Mutations in a minibinder against AlbB

Target, AlbB from Actinomycetes: MSSGETTTRPVAEELVLLAAYLLSCGRGLLEEPQAYGPLRCLDAGRRVLTLVEQAGLHDERLSAVRARLDDCMCGPMEYRDLPGFLDEVCGSLITALKDSELISASTGHQE

Starting minibinder: LSEEKVQKLKQVLVKIAGVQKQQAAVVQFAWAAIANGLADNPEVRAYVRREFKRLLAAEDRVLRGIVDVLYS

Structure prediction before any mutation:
Amino acid sequence: MSSGETTTRPVAEELVLLAAYLLSCGRGLLEEPQAYGPLRCLDAGRRVLTLVEQAGLHDERLSAVRARLDDCMCGPMEYRDLPGFLDEVCGSLITALKDSELISASTGHQE
Amino acid sequence: LSEEKVQKLKQVLVKIAGVQKQQAAVVQFAWAAIANGLADNPEVRAYVRREFKRLLAAEDRVLRGIVDVLYS
Repeated sequence: MSSGETTTRPVAEELVLLAAYLLSCGRGLLEEPQAYGPLRCLDAGRRVLTLVEQAGLHDERLSAVRARLDDCMCGPMEYRDLPGFLDEVCGSLITALKDSELISASTGHQE
Repeated sequence: LSEEKVQKLKQVLVKIAGVQKQQAAVVQFAWAAIANGLADNPEVRAYVRREFKRLLAAEDRVLRGIVDVLYS
């Protein structure tokens, strides 16, 4: 019979695993081609959006961004123009945030 | 945290680095394929997709070993 703080343990565990992933990536990138770094950032972003869904935020536009990132985790064949792809994904994220229930819920008292 | 668990955690981190190195090799293969005009070749795309998915699953499995050690 743990407090409400322990009901978020699965997400907290996932965040610790993400930290281990990122730190290992950082260490490995010192010995890897520089161009691999952006791919690691895309994968990390994908993992964060997965955790957002696991934490209970079910926003279709955020899920579409995550799904787009899932497709890109099939390798660089899906983003031959990496700068253009990153601009596209960031733009999609901004659009999702403008219409997000997360933003509306957190600022509902302002207007 | 016992010395045995500390050694197991170190082994997990070494395994993570190994899987990540294999991922980098698959990415380098894919970049070379793109540079040689093979980005739309279905056999190359299938190989890259399969290997990248396999290594993502392996990385996740190894990462979760951290939780297993901590709660064993």

All structures and binding outcomes here are predicted by computer, and none is measured.

1. Q: The binder's loop residue D40 forms a salt bridge with target R80, and its I66, on helix 2, rests against target L17. What does D40G+I66S do? A: The pair is predicted to be severely damaging, so the start remains the incumbent, the best design so far. The mutant has no reliable bound structure. Removing the charge or the hydrophobic side chain could each be responsible.

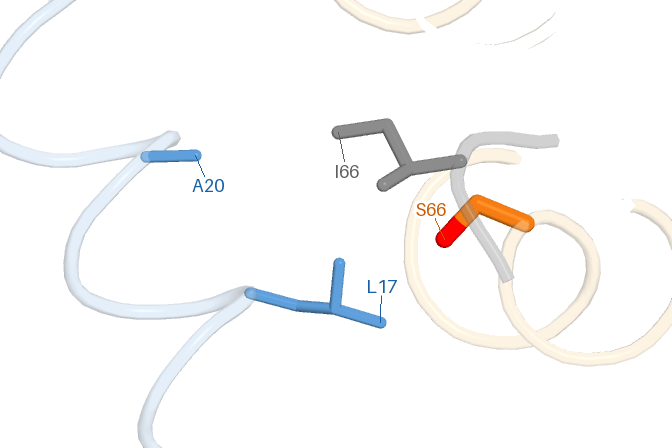
I66S beside target L17 and A20, with the old side chain gray, the new one orange and the target's residues blue. Here and below, any dashes link polar atoms that lie close in one sampled model; the text goes by what most predictions agree on, which may be fewer bonds.

2. Q: Binder Q28, on helix 1, grazes target P33, while binder R64 pairs with target E14. How does Q28W+R64M fare? A: It is predicted to be very harmful and is dropped. Its placement on the target is uncertain. Methionine cannot keep the salt bridge, and tryptophan may be too bulky, but the two effects cannot be separated.

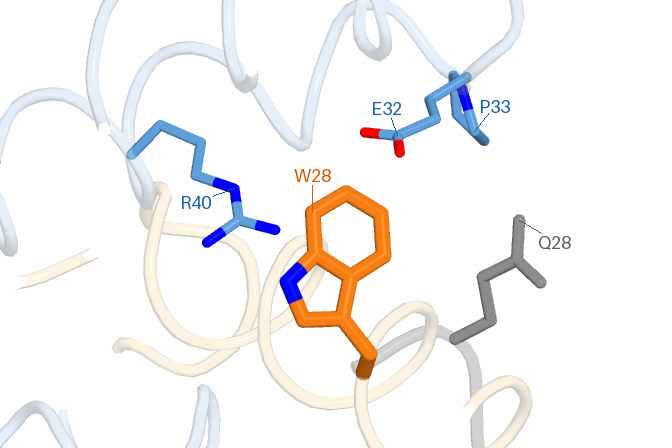
Q28W laid onto the incumbent's pose, near target E32, P33 and R40.

3. Q: Binder A24 lies against target Y36, one helical turn from where Q28 brushes target P33. What happens with A24F+Q28F? A: This mutant is predicted to be highly damaging, and the incumbent stays. No convincing complex emerges. Perhaps this stretch of helix 1 sits too close to the target to accommodate one or both rings.

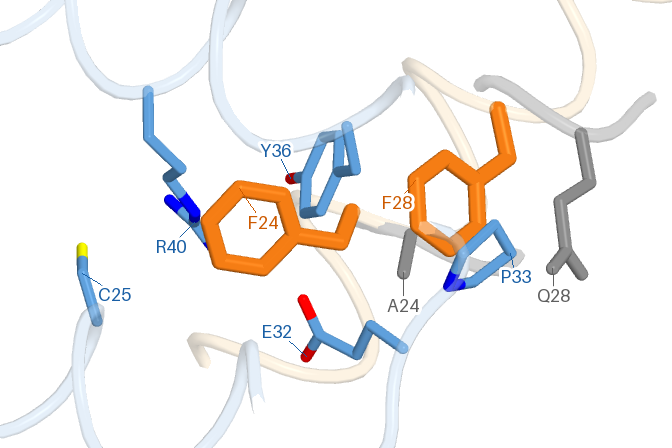
A24F+Q28F laid onto the incumbent's pose, with target C25, E32, P33, Y36 and R40.

4. Q: Near the end of helix 2, binder V67 touches target L17. What comes of V67L alone? A: The mutation is predicted to be advantageous, and the mutant becomes the incumbent. L67 keeps the contact with target L17 and also reaches target E13. The longer hydrophobic side chain probably covers more of this target helix.

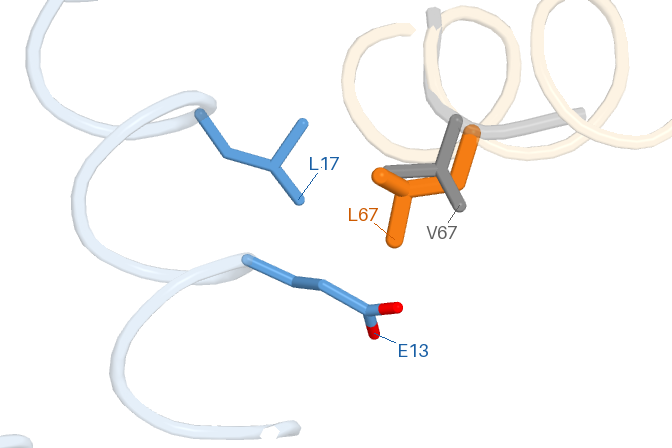
V67L with target E13 and L17.

5. Q: Binder A17 only skims target S24, whereas binder Q20 hydrogen-bonds to that serine and meets target R40 through packing and a backbone hydrogen bond. What follows from A17S+Q20V? A: It is predicted to be strongly harmful and is not kept. S17 still skims the serine, and V20 holds target R40 but loses S24. Binder R49 gains a salt bridge to target E78, evidently without compensating. Valine may be too short and nonpolar to replace glutamine here.

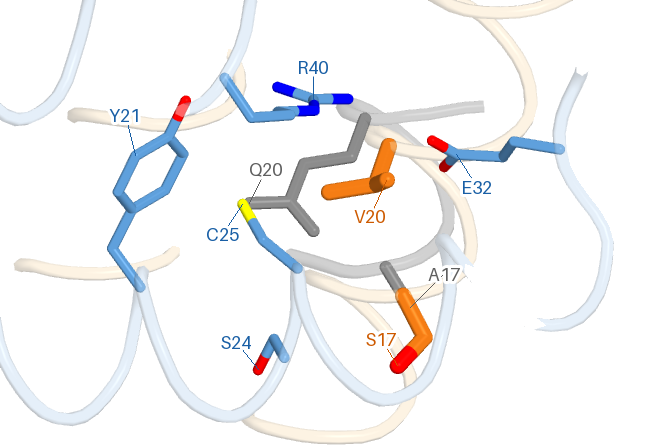
A17S+Q20V among target Y21, S24, C25, E32 and R40.

6. Q: With binder A17 at the edge of target S24, and binder A24 against target Y36, what does A17R+A24V bring? A: Together they are predicted to be helpful, and both carry forward. R17 now packs against target S24, and V24 adds target E32 while keeping Y36. Elsewhere, target P76 gains contact with binder V27 and loses it with V48 and F52, while binder R45 bonds to the backbone of target M77 and binder R49 pairs with target E78. Either mutation may fill space that alanine leaves empty.

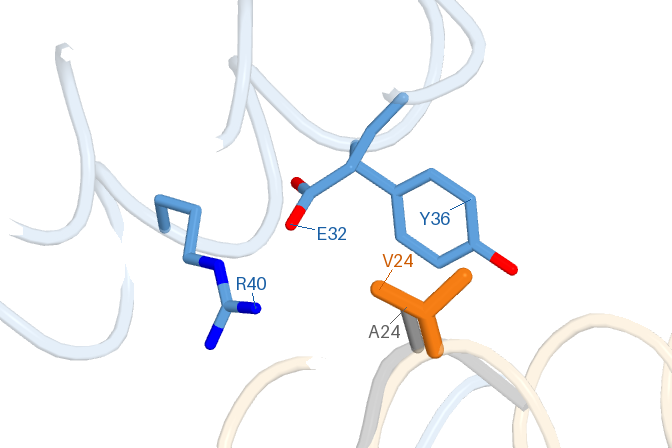
A24V with target E32, Y36 and R40.

7. Q: Binder Q20 contacts target S24 and R40, and binder I34 leans on target M77. How does Q20W+I34V compare with the incumbent? A: The combination is predicted to be very damaging and is set aside. W20 adds target Y21 and C25 but lacks the backbone hydrogen bond with target R40. V34 makes no lasting contact, and binder F52 and L63 lose target C74 and A20, respectively. The large ring may shift the binder, though the shorter valine could also contribute.

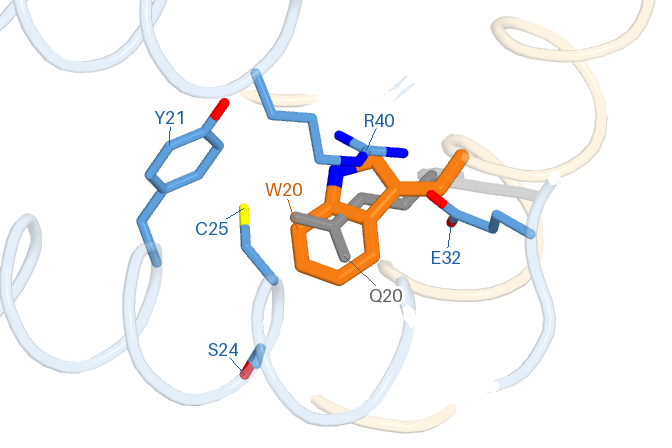
Q20W among target Y21, S24, C25, E32 and R40.

8. Q: Binder A30 sits against the target's loop residues P76 and M77, and binder R49 touches target C74 and pairs with target E78. What about A30S+R49H? A: This pair is predicted to be tolerated, with essentially no change, so the incumbent stays. S30 keeps both loop contacts, and H49 retains target C74 without the salt bridge. Serine seems small enough to fit, and that bridge appears dispensable.

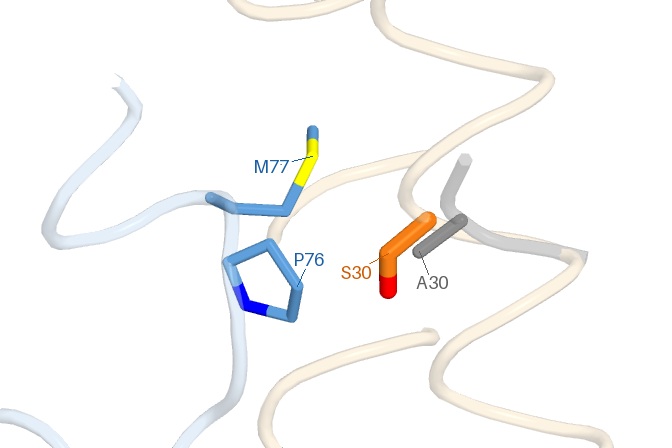
A30S with target P76 and M77.

9. Q: Binder E59 lies on target Y21 and forms a salt bridge with target R47, close to the like-charged target D43. Binder Y71 hydrogen-bonds to target E13. What is the effect of E59F+Y71N? A: It is predicted to be severely harmful, and neither mutation is kept. F59 touches target Y21 and R47 but cannot form the salt bridge, N71 has no stable partner, and binder L63 loses target A20. Either lost polar interaction could matter.

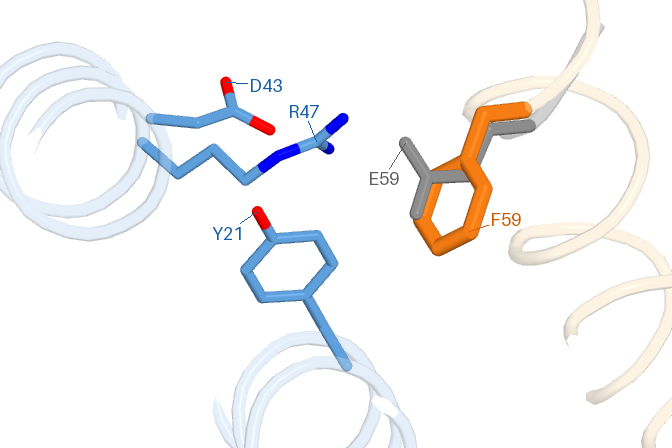
E59F with target Y21, D43 and R47.

10. Q: Binder V24 meets target E32 and Y36, and binder E59 meets target Y21 and R47. Where does V24W+E59W lead? A: The mutant is predicted to be highly damaging, leaving the incumbent in place. W24 touches target P33 and Y36, and W59 touches only target Y21. Despite some gains elsewhere, binder V27 loses target P76 and binder A30 loses target M77. The rings probably disturb the fit, on top of removing the charge pair with target R47.

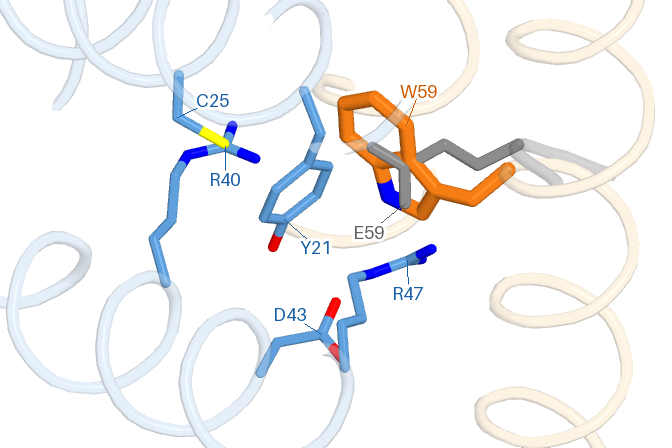
E59W among target Y21, C25, R40, D43 and R47.

11. Q: Binder V27 nestles among target Y36, L39 and P76, and binder F52 covers target M73, C74 and G75. What does V27I+F52Q do? A: It is predicted to be advantageous and gives a new incumbent. I27 has the same partners as valine, while Q52 keeps target C74 and hydrogen-bonds to the backbone of target M73. Backbone groups are often exposed where a helix ends, so an amide may suit this spot, although its effect is not isolated.

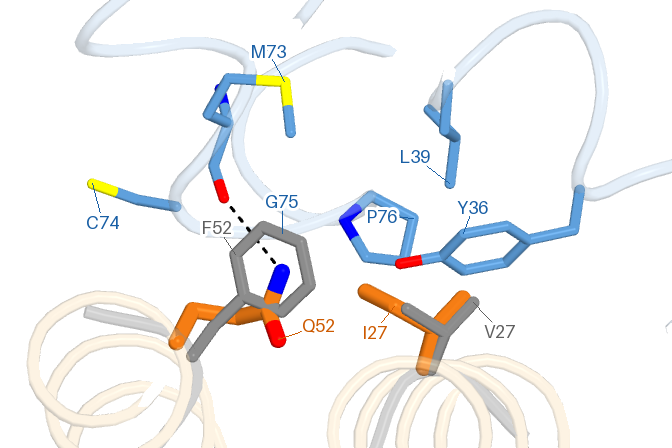
V27I+F52Q with target Y36, L39, M73, C74, G75 and P76.

12. Q: Binder Y71 both touches and hydrogen-bonds to target E13, and also bonds to target R9. What does Y71N do by itself? A: The mutation is predicted to be harmless, about level with the incumbent, which keeps its tyrosine. N71 makes no persistent contact, so these bonds at the helix tip seem to add little. This points to E59F as the likelier cause in mutant 9, though the background differs.

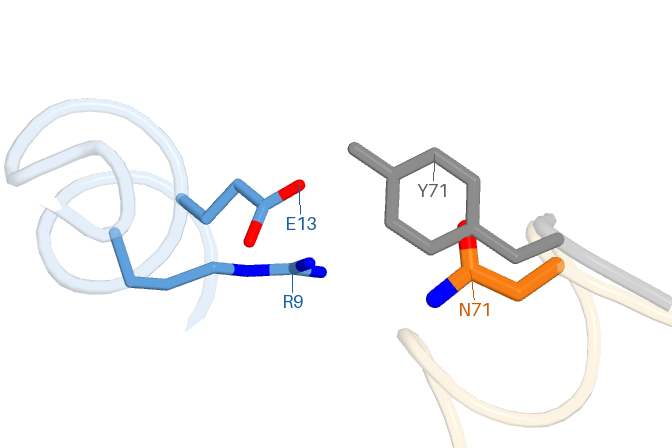
Y71N with target R9 and E13.

13. Q: Binder Q20 lies against target S24 and R40, sharing a backbone hydrogen bond with the latter. How does Q20Y fare alone? A: Tyrosine is predicted to be harmful, and glutamine stays. Like tryptophan, Y20 adds target Y21 and C25 while the backbone bond disappears. Touching more residues need not improve a fit, and the ring plausibly displaces the geometry that glutamine allows.

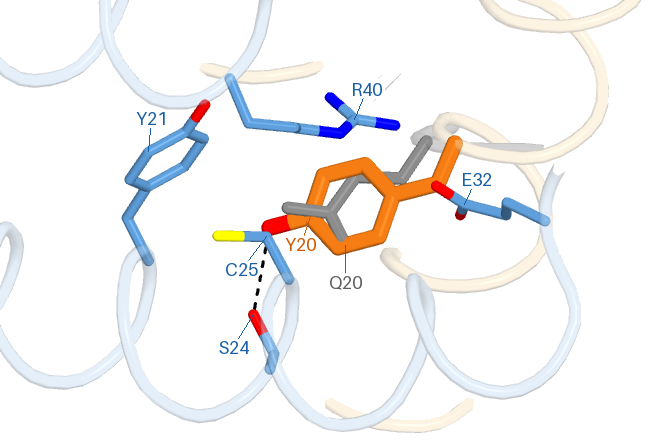
Q20Y among target Y21, S24, C25, E32 and R40.

14. Q: Binder I34 touches target P76 and M77, binder R45 engages target M77 and E78, and binder Q52 bonds to the backbone of target M73. What results from I34K+R45P+Q52E? A: The trio is predicted to be damaging and is discarded. K34 puts positive charge near target R80, while P45 and E52 hardly reach the target. Each has a plausible cost: lysine repels arginine, proline strains a helix, and charged glutamate cannot donate glutamine's hydrogen bond.

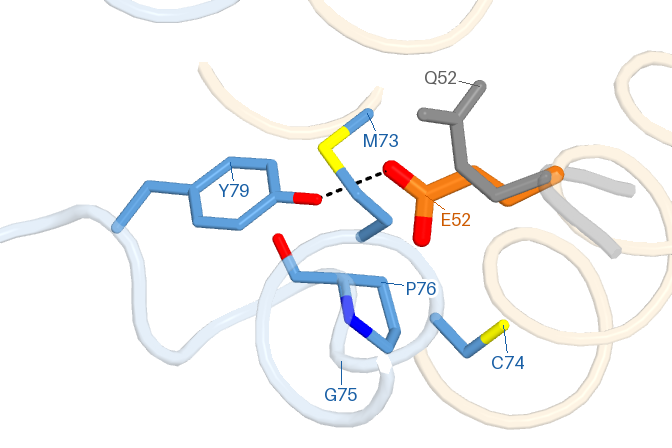
Q52E with target M73, C74, G75, P76 and Y79.

15. Q: Binder R17 now touches target S24 and R27 and pairs with target E31. Binder Q20 meets target S24 and R40, and binder Q28 meets target P33. What of R17M+Q20I+Q28M? A: These mutations are predicted to be very harmful, so the incumbent stands. M17 gives up the salt bridge, and M28 moves to target Y36. I20 gains target Y21 and C25 but loses S24 and the backbone bond with R40. The result fits a preference for glutamine at binder position 20 without isolating it.

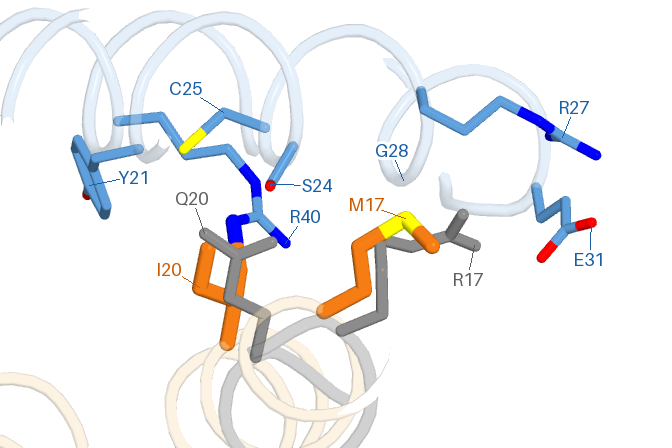
R17M+Q20I among target Y21, S24, C25, R27, G28, E31 and R40.

16. Q: Binder I16 grazes target S24, binder I27 sits among target Y36, L39 and P76, and binder Q28 touches target P33. How does I16L+I27V+Q28L turn out? A: It is predicted to be helpful and becomes the incumbent. L16 settles against target S24, the restored V27 keeps the same partners, and L28 rests on target P33. Binder Q20 regains its hydrogen bond to target S24, while binder W31 and A33 reach target L39 and M77, respectively. Leucine may suit the nonpolar proline ring, but the credit belongs to the set.

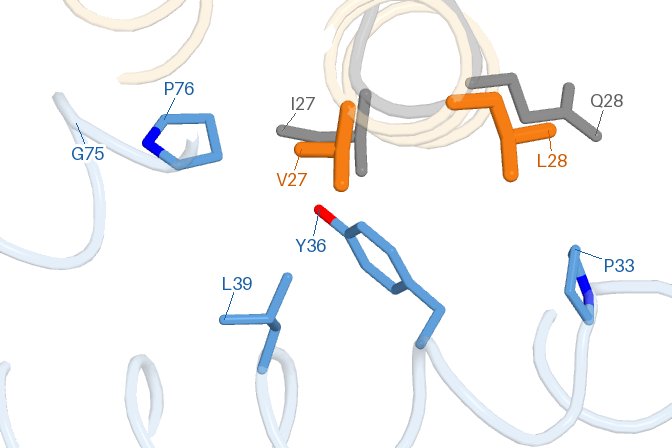
I27V+Q28L with target P33, Y36, L39, G75 and P76.

17. Q: Binder W31 spans target A35, Y36 and L39, the binder's loop residue L38 brushes target M77, and binder Q52 bonds to the backbone of target M73. What happens with W31H+L38F+Q52Y? A: The mutant is predicted to be damaging and is not adopted. H31 finds no consistent contact, and F38 remains peripheral. Y52 exchanges the backbone bond for a hydrogen bond to target Y36. Losing tryptophan's broad surface is a likely cost, though that exchange may matter too.

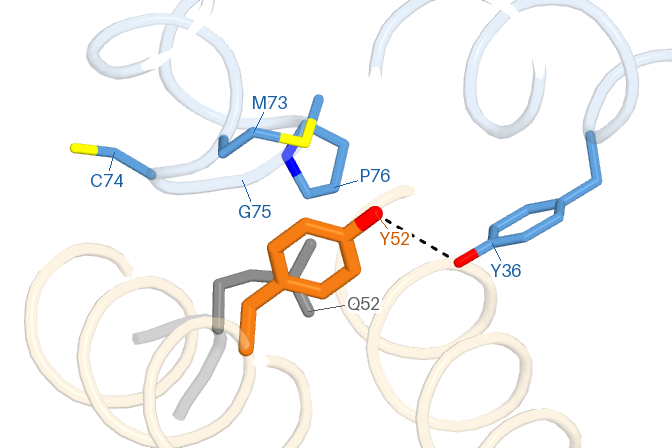
Q52Y with target Y36, M73, C74, G75 and P76.

18. Q: In the incumbent, binder R17 touches target S24 and pairs with target E32, binder A39 touches target R80, and binder R49 forms salt bridges with target D71 and E78. What does R17K+A39V+R49H do? A: It is predicted to be severely damaging and is dropped. With no dependable bound structure, contacts cannot explain why. Since R49H is tolerated in mutant 8, suspicion falls on the other two, although R49 may matter more in this background.

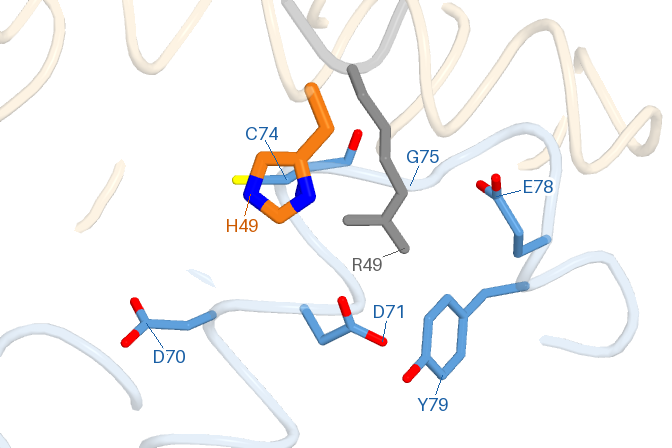
R49H laid onto the incumbent's pose, near target D70, D71, C74, G75, E78 and Y79.

19. Q: Binder L16 rests on target S24, and binder E59 lies on target Y21 while pairing with target R47. What is the outcome of L16F+E59D? A: The pair is predicted to be strongly harmful, and the incumbent is retained. The mutant cannot be placed on the target with confidence. Aspartate keeps the charge but may fall short of target R47, or phenylalanine may crowd target S24.

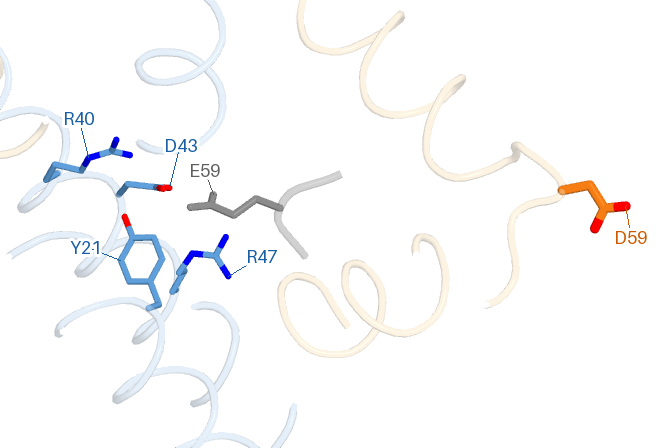
E59D laid onto the incumbent's pose, near target Y21, R40, D43 and R47.

The best design overall is mutant 16, which differs from the start by I16L+A17R+A24V+Q28L+F52Q+V67L. Its predicted binding is far better than the start's, and its interface is modelled with confidence.

Final minibinder: LSEEKVQKLKQVLVKLRGVQKQQVAVVLFAWAAIANGLADNPEVRAYVRREQKRLLAAEDRVLRGILDVLYS

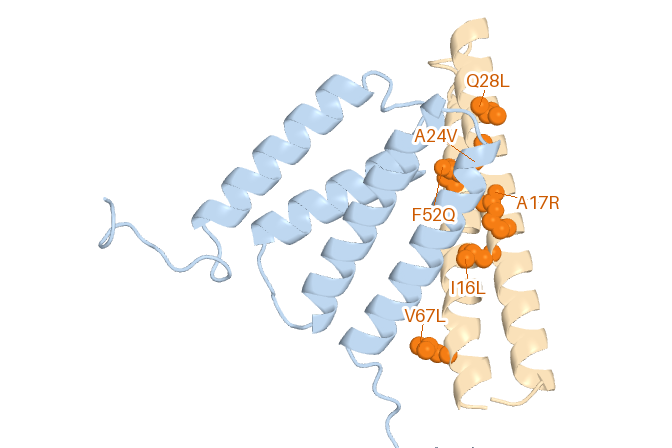
The whole final complex, with the target pale blue, the binder pale orange and the side chains that differ from the start as orange spheres.

What does AlbB want from a binder? On helix 1, the predictions favor glutamine at position 20, facing target S24 and R40, with L16 and R17 alongside. They also favor medium-sized aliphatic side chains at binder positions 24, 27 and 28, and tryptophan at 31, covering the target's surface around P33, Y36 and L39. A small residue at binder position 30 and isoleucine at 34 suit the target loop around M77.

On helix 2, the predictions favor glutamine at 52 for the backbone of target M73, glutamate at 59 for target R47, and leucine at 67 against target E13 and L17. Of the gains, only V67L is isolated, and binder Y71 appears replaceable.

The predictions argue against hydrophobic or aromatic replacements for binder Q20, large rings at 24 or 28, and changes to the charge or reach of E59. They also caution against positive charge at binder position 34 and proline at 45. Apart from Q20Y, these warnings rest on combined mutations and remain inferences.